The surface covered by this nanobody was mostly helical: a patch of leucines and a proline, edged with charged side chains and flanked by a loop near the start of the chain. It belonged to a eukaryotic protein containing a ribosomal protein eL8/eL30/eS12/Gadd45 domain.

The target sequence: MTEEVNPKAYPLAEQALTSKIMTLIQQAVNYKQLRRGANEATKTLNRGLSEFIVMAADAEPIEIILHLPLLCEDKNVPYVFVRSKQALGRACGVSRPIVACSVTIDEGSQLKSQIVSIQQEIERLLV

The starting nanobody: EVQLVESGGGLVQAGGSLRLFCAASGFSVSDAYMAWLRQAPGKRREWVALISKSGLTLYAKSVKDRFTISRDNAKNTVSLQMNSLKPEDTAIYFCAKGTVVNRRWEWSWGQGTQVTVSS

In silico complex, binder last:
């Protein structure tokens, strides 16, 4: 039996997309294009500085991050859940769990093609 | 048909209070995530408060401890009690309804109600 994922954690990235997201997040840390945490993610959305938002499906309670889908829909920003806050924390370069993060806009970023690819994959999950 | 109608806005002096109401039709407020957003002149719309289906509440840092979101399932309404109002709270306030449909979040918004806080 597959372990059940919270039904509010949509859209959910499968293994292949999750690996791409985690790799990009690790690179975004090095390019200073990552903001960690739900509060920081909220700020980037309010300021129009977010390329996309990543959240953890195992946040407890998940309601602590559900304003992020609301903001993303309002601002037309792609968003996606991954299964594990522990794995997201490691990708963000910290030893604590991270329930949400934001990959930020940087004109001329060397990550642009990877960001666009991930944004397109996220859009496909919404079909 | 889903409809959200906000009311209770008006002019109030700084330090005062207002209570906003959102009358919902076409769905039960107990079956959705309900939220308030606001948009100040010349600014982007921002999140204010959210109440989950189970009644868990969440607030933006700028309004925490001053605003209270609540739900009346019998009247099918959501309200926002706003205390200790500041001029920075001046905005159009929108009620929003959210559900997960076909593996995606769908949000609907009302027309909004104006709140003006004078100094």
């Amino acid at each position: 039996m597959t372990e059940e994922v919270n039904p509010k954690a949509y859209p959910l990235a499968e293994q292949a997309l999750t690996s791409k997201i985690m790799t990009l997040i690790q690179q975004a840390v090095n390019y200073k294009q990552l903001r960690r945490g739900a509060n920081e993610a909220t700020k980037t959305l309010n300021r129009g500085l977010s390329e996309f938002i990543v959240m953890a499906a195992d946040a407890e309670p998940i309601e602590i991050i559900l304003h992020l889908p609301l903001l993303c829909e309002d601002k037309n920003v792609p968003y996606v859940f991954v299964r594990s806050k522990q794995a997201l924390g490691r990708a963000c370069g910290v030893s604590r769990p991270i329930v949400a993060c934001s990959v930020t806009i940087d004109e001329g970023s060397q990550l642009k093609s990877q960001i666009v690819s991930i944004q397109q994959e996220i859009e496909r999950l919404l079909v | 048909e889903v409809q959200l109608v906000e009311s209770g806005g008006g002019l109030v002096q700084a330090g005062g209070s207002l209570r906003l109401f959102c009358a919902a039709s076409g769905f039960s407020v107990s079956d959705a995530y309900m939220a308030w957003l606001r948009q100040a002149p010349g600014k982007r719309r921002e999140w204010v408060a959210l109440i989950s289906k189970s009644g868990l509440t969440l607030y933006a840092k700028s309004v925490k401890d001053r605003f209270t979101i609540s739900r009346d399932n019998a009247k099918n309404t959501v309200s926002l009690q706003m205390n200790s109002l500041k001029p920075e709270d001046t905005a159009i306030y929108f009620c929003a309804k959210g559900t997960v449909v076909n593996r995606r979040w769908e949000w609907s918004w009302g027309q909004g109600t104006q709140v003006t806080v004078s100094s």

Residues are numbered sequentially along each chain, not by an antibody scheme. All structures and binding outcomes here came from computation, and none was measured.

In the starting model, the nanobody used both its CDR loops and its framework. CDR2 lay against the target's Glu63, Ile64 and His67, CDR3 reached from target Tyr10 to Glu73, and framework Arg45 formed a salt bridge with target Asp74. Each mutant was built from, and compared with, the best design so far, called the reference.

The first mutant, Trp107Phe, was predicted to bind more strongly than the starting design. In CDR3, the tryptophan had rested against the target's Leu70 and Glu73. Phenylalanine kept both contacts and added target Pro69, although the binder's Val100 lost touch with target Tyr10. The smaller ring may have fitted this helix more snugly. The mutant became the reference.

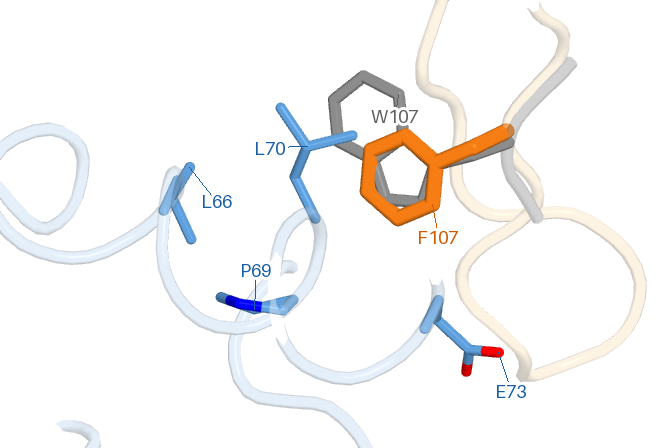
Trp107Phe beside target Leu66, Pro69, Leu70 and Glu73, with the old side chain in gray, the new one in orange and target residues in blue. Only one of the repeated predictions is pictured each time, with dashes for its possible hydrogen bonds; the text counts only contacts that most of the models share.

Taken on its own, Met34Ile appeared to make no difference to predicted binding. Neither side chain at this CDR1 position made a consistent contact with the target. The residue usually points into a nanobody's core, where one hydrophobic side chain can often replace another. Methionine stayed.

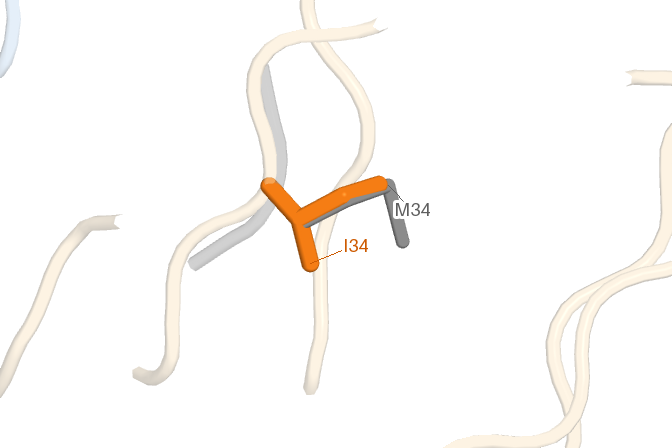
Met34Ile, with no target residue near enough to be drawn.

With Arg103Phe, the nanobody was predicted to rank far below the reference as a binder. The CDR3 arginine had lain against the target's Tyr10, whereas the mutant could not be placed reliably on the target. Arginine can offer an aromatic ring both a flat surface and a positive charge, and a flat surface alone may have been insufficient.

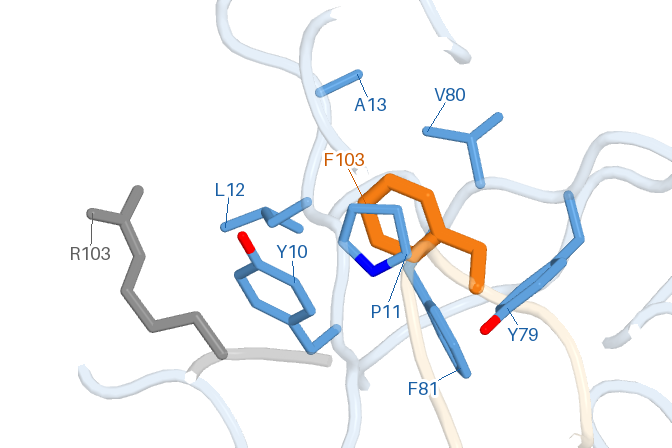
Arg103Phe overlaid on the reference pose, near target Tyr10, Pro11, Tyr79 and Phe81.

For Arg103Met, the expected binding was much weaker than the reference's. The arginine's contact with target Tyr10 gave way to an uncertain binding arrangement. Methionine mimics arginine's long, flexible stem, so the result suggested that the charged guanidinium tip mattered. Arginine was retained.

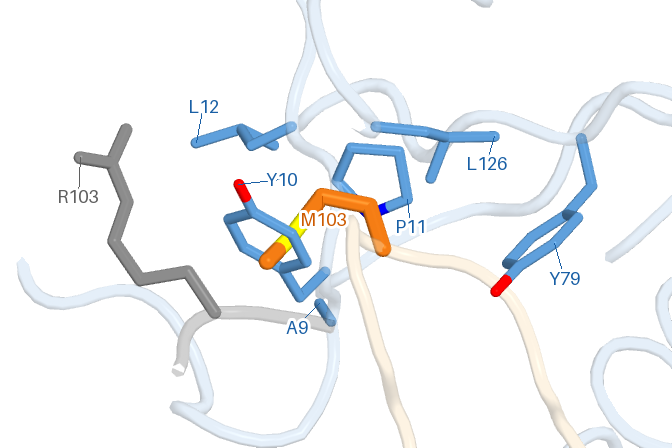
Arg103Met overlaid on the reference pose, near target Tyr10, Leu12, Tyr79 and Leu126.

Next came Tyr33Arg, which was computed to bind far more weakly than the reference. The CDR1 tyrosine had touched the target's Lys8 and Leu66, and no dependable complex emerged with arginine. A positive charge would plausibly be unwelcome between a lysine and a hydrophobic leucine. The mutation was dropped.

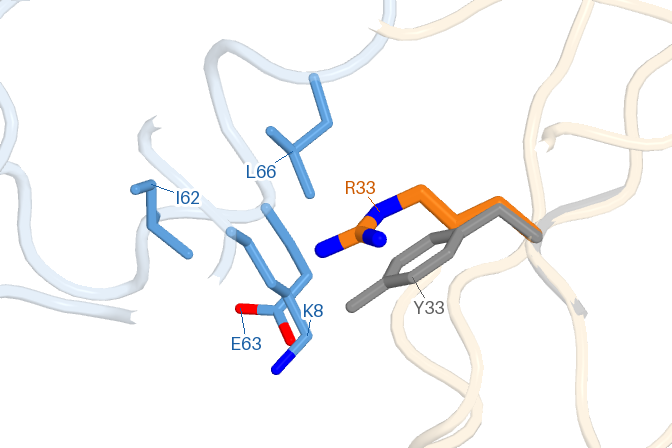
Tyr33Arg superimposed on the reference pose, with target Lys8, Ile62, Glu63 and Leu66.

By itself, Leu58Asn appeared to improve predicted binding. The CDR2 leucine had leaned on the target's Ile64, while asparagine formed a hydrogen bond to that residue's backbone. Elsewhere, binder Arg44 met target Gly48, and binder Val100 regained target Tyr10. A well-placed hydrogen bond may have been worth more here than hydrophobic contact, though those other shifts could have contributed. This became the new reference.

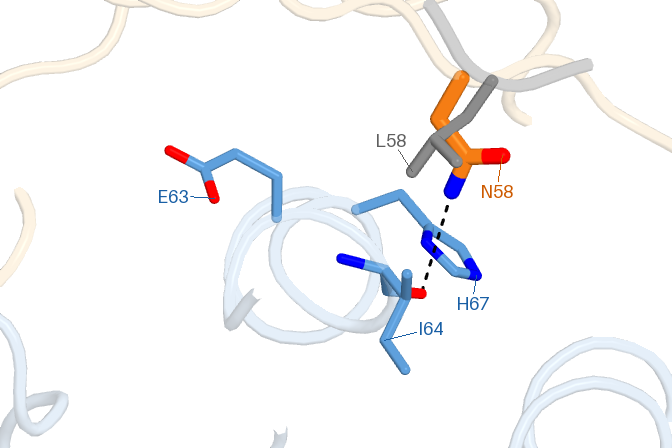
Leu58Asn beside target Glu63, Ile64 and His67.

Phe107His put the nanobody far behind the reference in predicted binding. Phenylalanine had covered the target's Pro69, Leu70 and Glu73, but the histidine mutant had no well-defined placement. Tryptophan and phenylalanine had both been accommodated, so histidine was probably too polar or too small for this largely hydrophobic spot. Phenylalanine stayed.

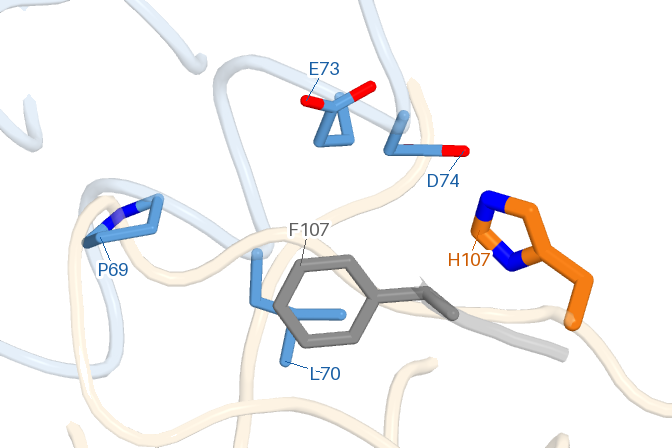
Phe107His overlaid on the reference pose, with target Pro69, Leu70, Glu73 and Asp74.

For Arg104Gly, binding was expected to fall far short of the reference's. In the reference, this CDR3 arginine lay against the target's Leu126 and hydrogen-bonded to its backbone. With glycine, the model of the complex was unreliable. Removing the side chain may have cost an anchor near the target's C-terminus, and may also have loosened the loop.

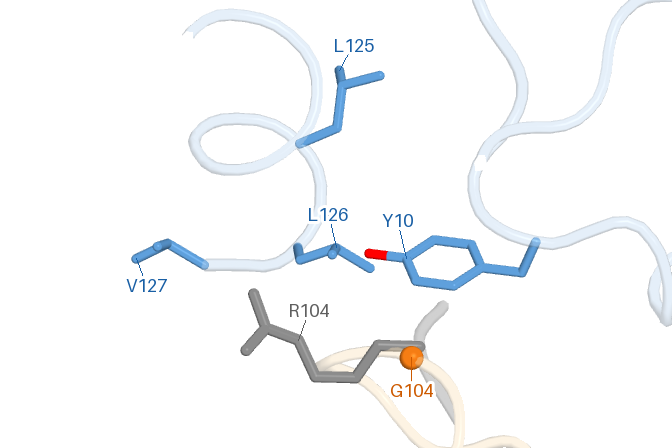
Arg104Gly near target Tyr10, Leu125, Leu126 and Val127.

The Arg103Val mutant was modelled as binding much more weakly than the reference. Where arginine had met target Tyr10, no trustworthy contacts could be assigned to valine. This short, branched side chain lacks arginine's reach and, like phenylalanine and methionine, its charge, which again pointed to a need for the guanidinium group.

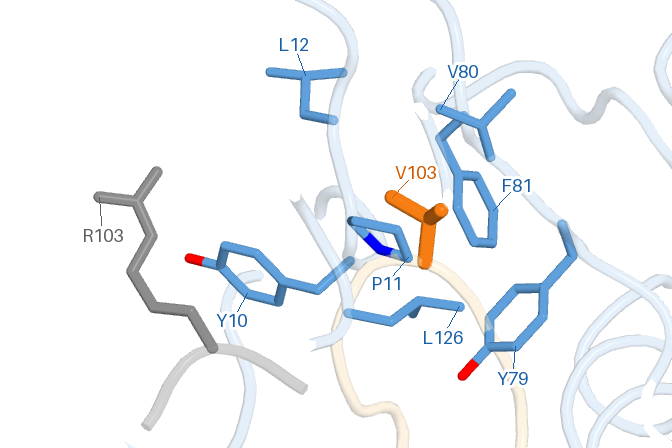
Arg103Val superimposed on the reference pose, near target Tyr10, Pro11, Tyr79 and Leu126.

Taken alone, Leu56Ile appeared to favor binding in the predictions. This CDR2 leucine had touched the target's Pro61 and Glu63, and isoleucine touched only Glu63, so the contacts did not explain the gain. Branching closer to the backbone might have steadied the loop. The mutation was carried forward into the reference.

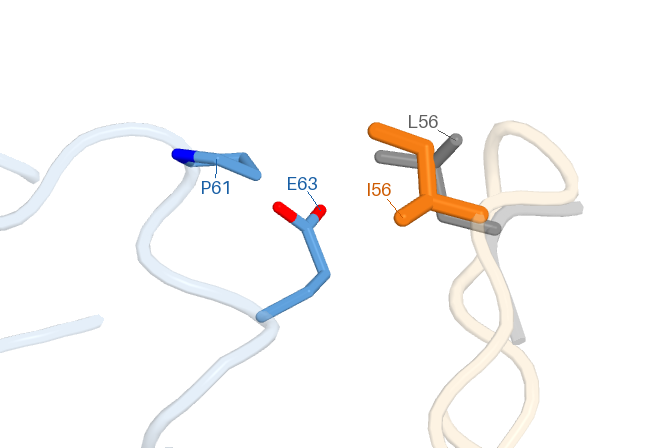
Leu56Ile beside target Pro61 and Glu63.

With Arg104Glu, the nanobody's predicted binding ranked far below the reference's. Arginine's packing and backbone hydrogen bond with target Leu126 disappeared, and glutamate found no lasting partner. A negatively charged side chain cannot donate a hydrogen bond as arginine does, and it might also have been repelled by the target's nearby C-terminus.

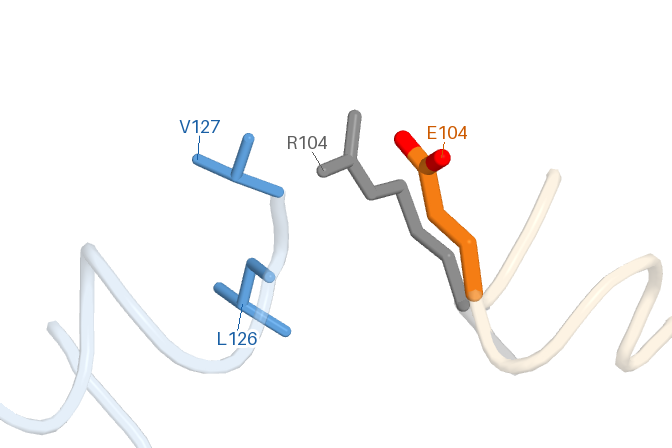
Arg104Glu near target Leu126 and Val127.

For Arg103Asp, the prediction was much weaker binding than the reference's. Replacing the arginine that lay on target Tyr10 left the nanobody without a convincing position. Short and negatively charged, aspartate is a poor partner for an aromatic face. Since neutral replacements had also fared badly, the loss of arginine was probably the common cause.

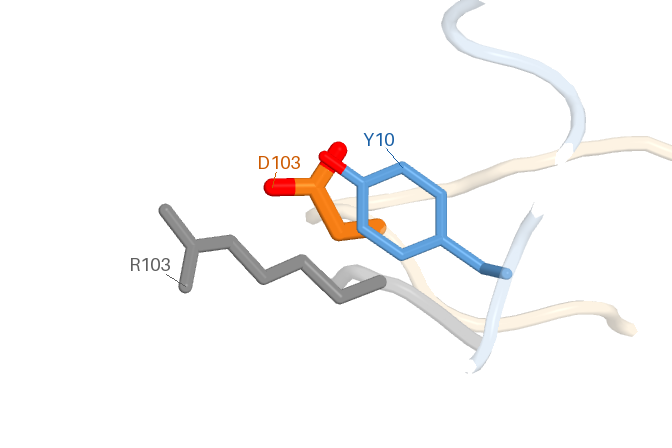
Arg103Asp overlaid on the reference pose, beside target Tyr10.

Arg104Ala was computed to bind far more weakly than the reference. Alanine kept neither the hydrogen bond nor the packing with target Leu126, and made no other persistent contact. It introduces neither glycine's flexibility nor glutamate's charge, so losing the arginine side chain was the simplest explanation for all three results. The reference stood.

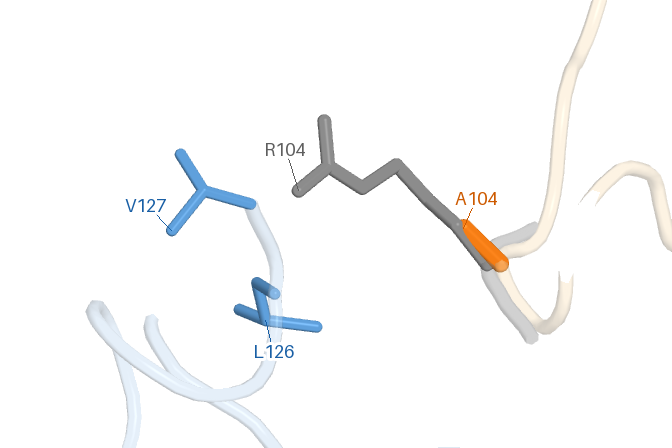
Arg104Ala near target Leu126 and Val127.

On its own, Tyr33Ile appeared to strengthen predicted binding. Tyrosine had sat against the target's Lys8 and Leu66, whereas isoleucine only grazed Leu66, so the contacts alone did not account for the improvement. A smaller hydrophobic residue may have eased crowding without bringing the charge that arginine had. This mutant became the reference.

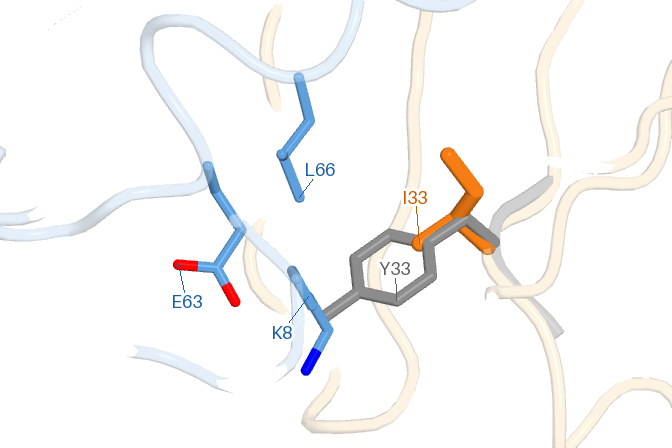
Tyr33Ile near target Lys8, Glu63 and Leu66.

With Ser52Lys, the nanobody was expected to be a far poorer binder than the reference. The CDR2 serine had nestled against the target's Glu63 and hydrogen-bonded to it, while the lysine mutant could not be positioned with any certainty. Lysine might seem a natural partner for glutamate, but it was probably too long for the space serine occupied. Serine stayed.

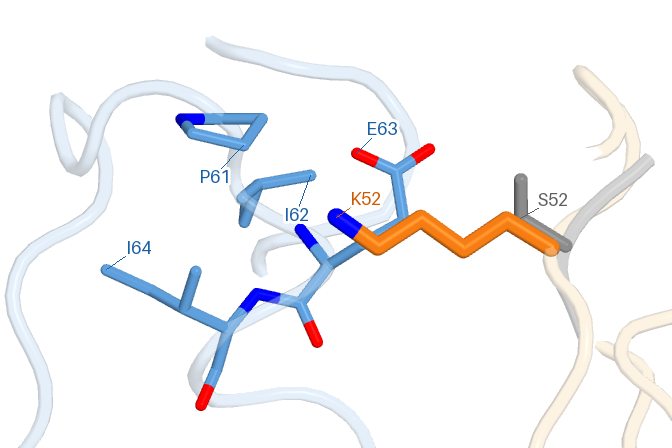
Ser52Lys superimposed on the reference pose, with target Pro61, Ile62, Glu63 and Ile64.

The best design overall combined Tyr33Ile, Leu56Ile, Leu58Asn and Trp107Phe. Its interface was modelled with confidence, and its predicted binding was far better than the starting nanobody's.

Its sequence: EVQLVESGGGLVQAGGSLRLFCAASGFSVSDAIMAWLRQAPGKRREWVALISKSGITNYAKSVKDRFTISRDNAKNTVSLQMNSLKPEDTAIYFCAKGTVVNRRWEFSWGQGTQVTVSS

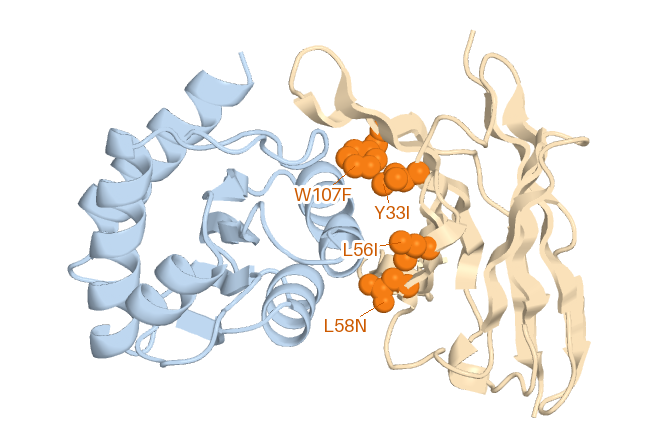
The final complex, with the target in pale blue, the nanobody in pale orange and the mutated side chains as orange spheres.

Against this target, the predictions favored a hydrophobic center surrounded by well-placed polar contacts. The binder's Leu37, Trp47, Leu50, Trp105, Phe107 and Trp109 covered the helical stretch around target Leu70. Of these, only position 107 was varied, and phenylalanine suited it best. The binder's Arg45 salt bridge to target Asp74 and its Trp105 hydrogen bond to the backbone of target Lys8 were present at both start and finish, but went untested.

Around that center, the predictions favored arginine at binder positions 103 and 104, facing target Tyr10 and Leu126. They also preferred compact hydrogen-bonding residues in CDR2, with Ser52 meeting target Glu63 and Asn58 meeting the backbone of target Ile64, along with isoleucine at binder positions 33 and 56. They argued against replacing either CDR3 arginine, putting a small polar ring at 107, or adding a long, positively charged side chain at 33 or 52.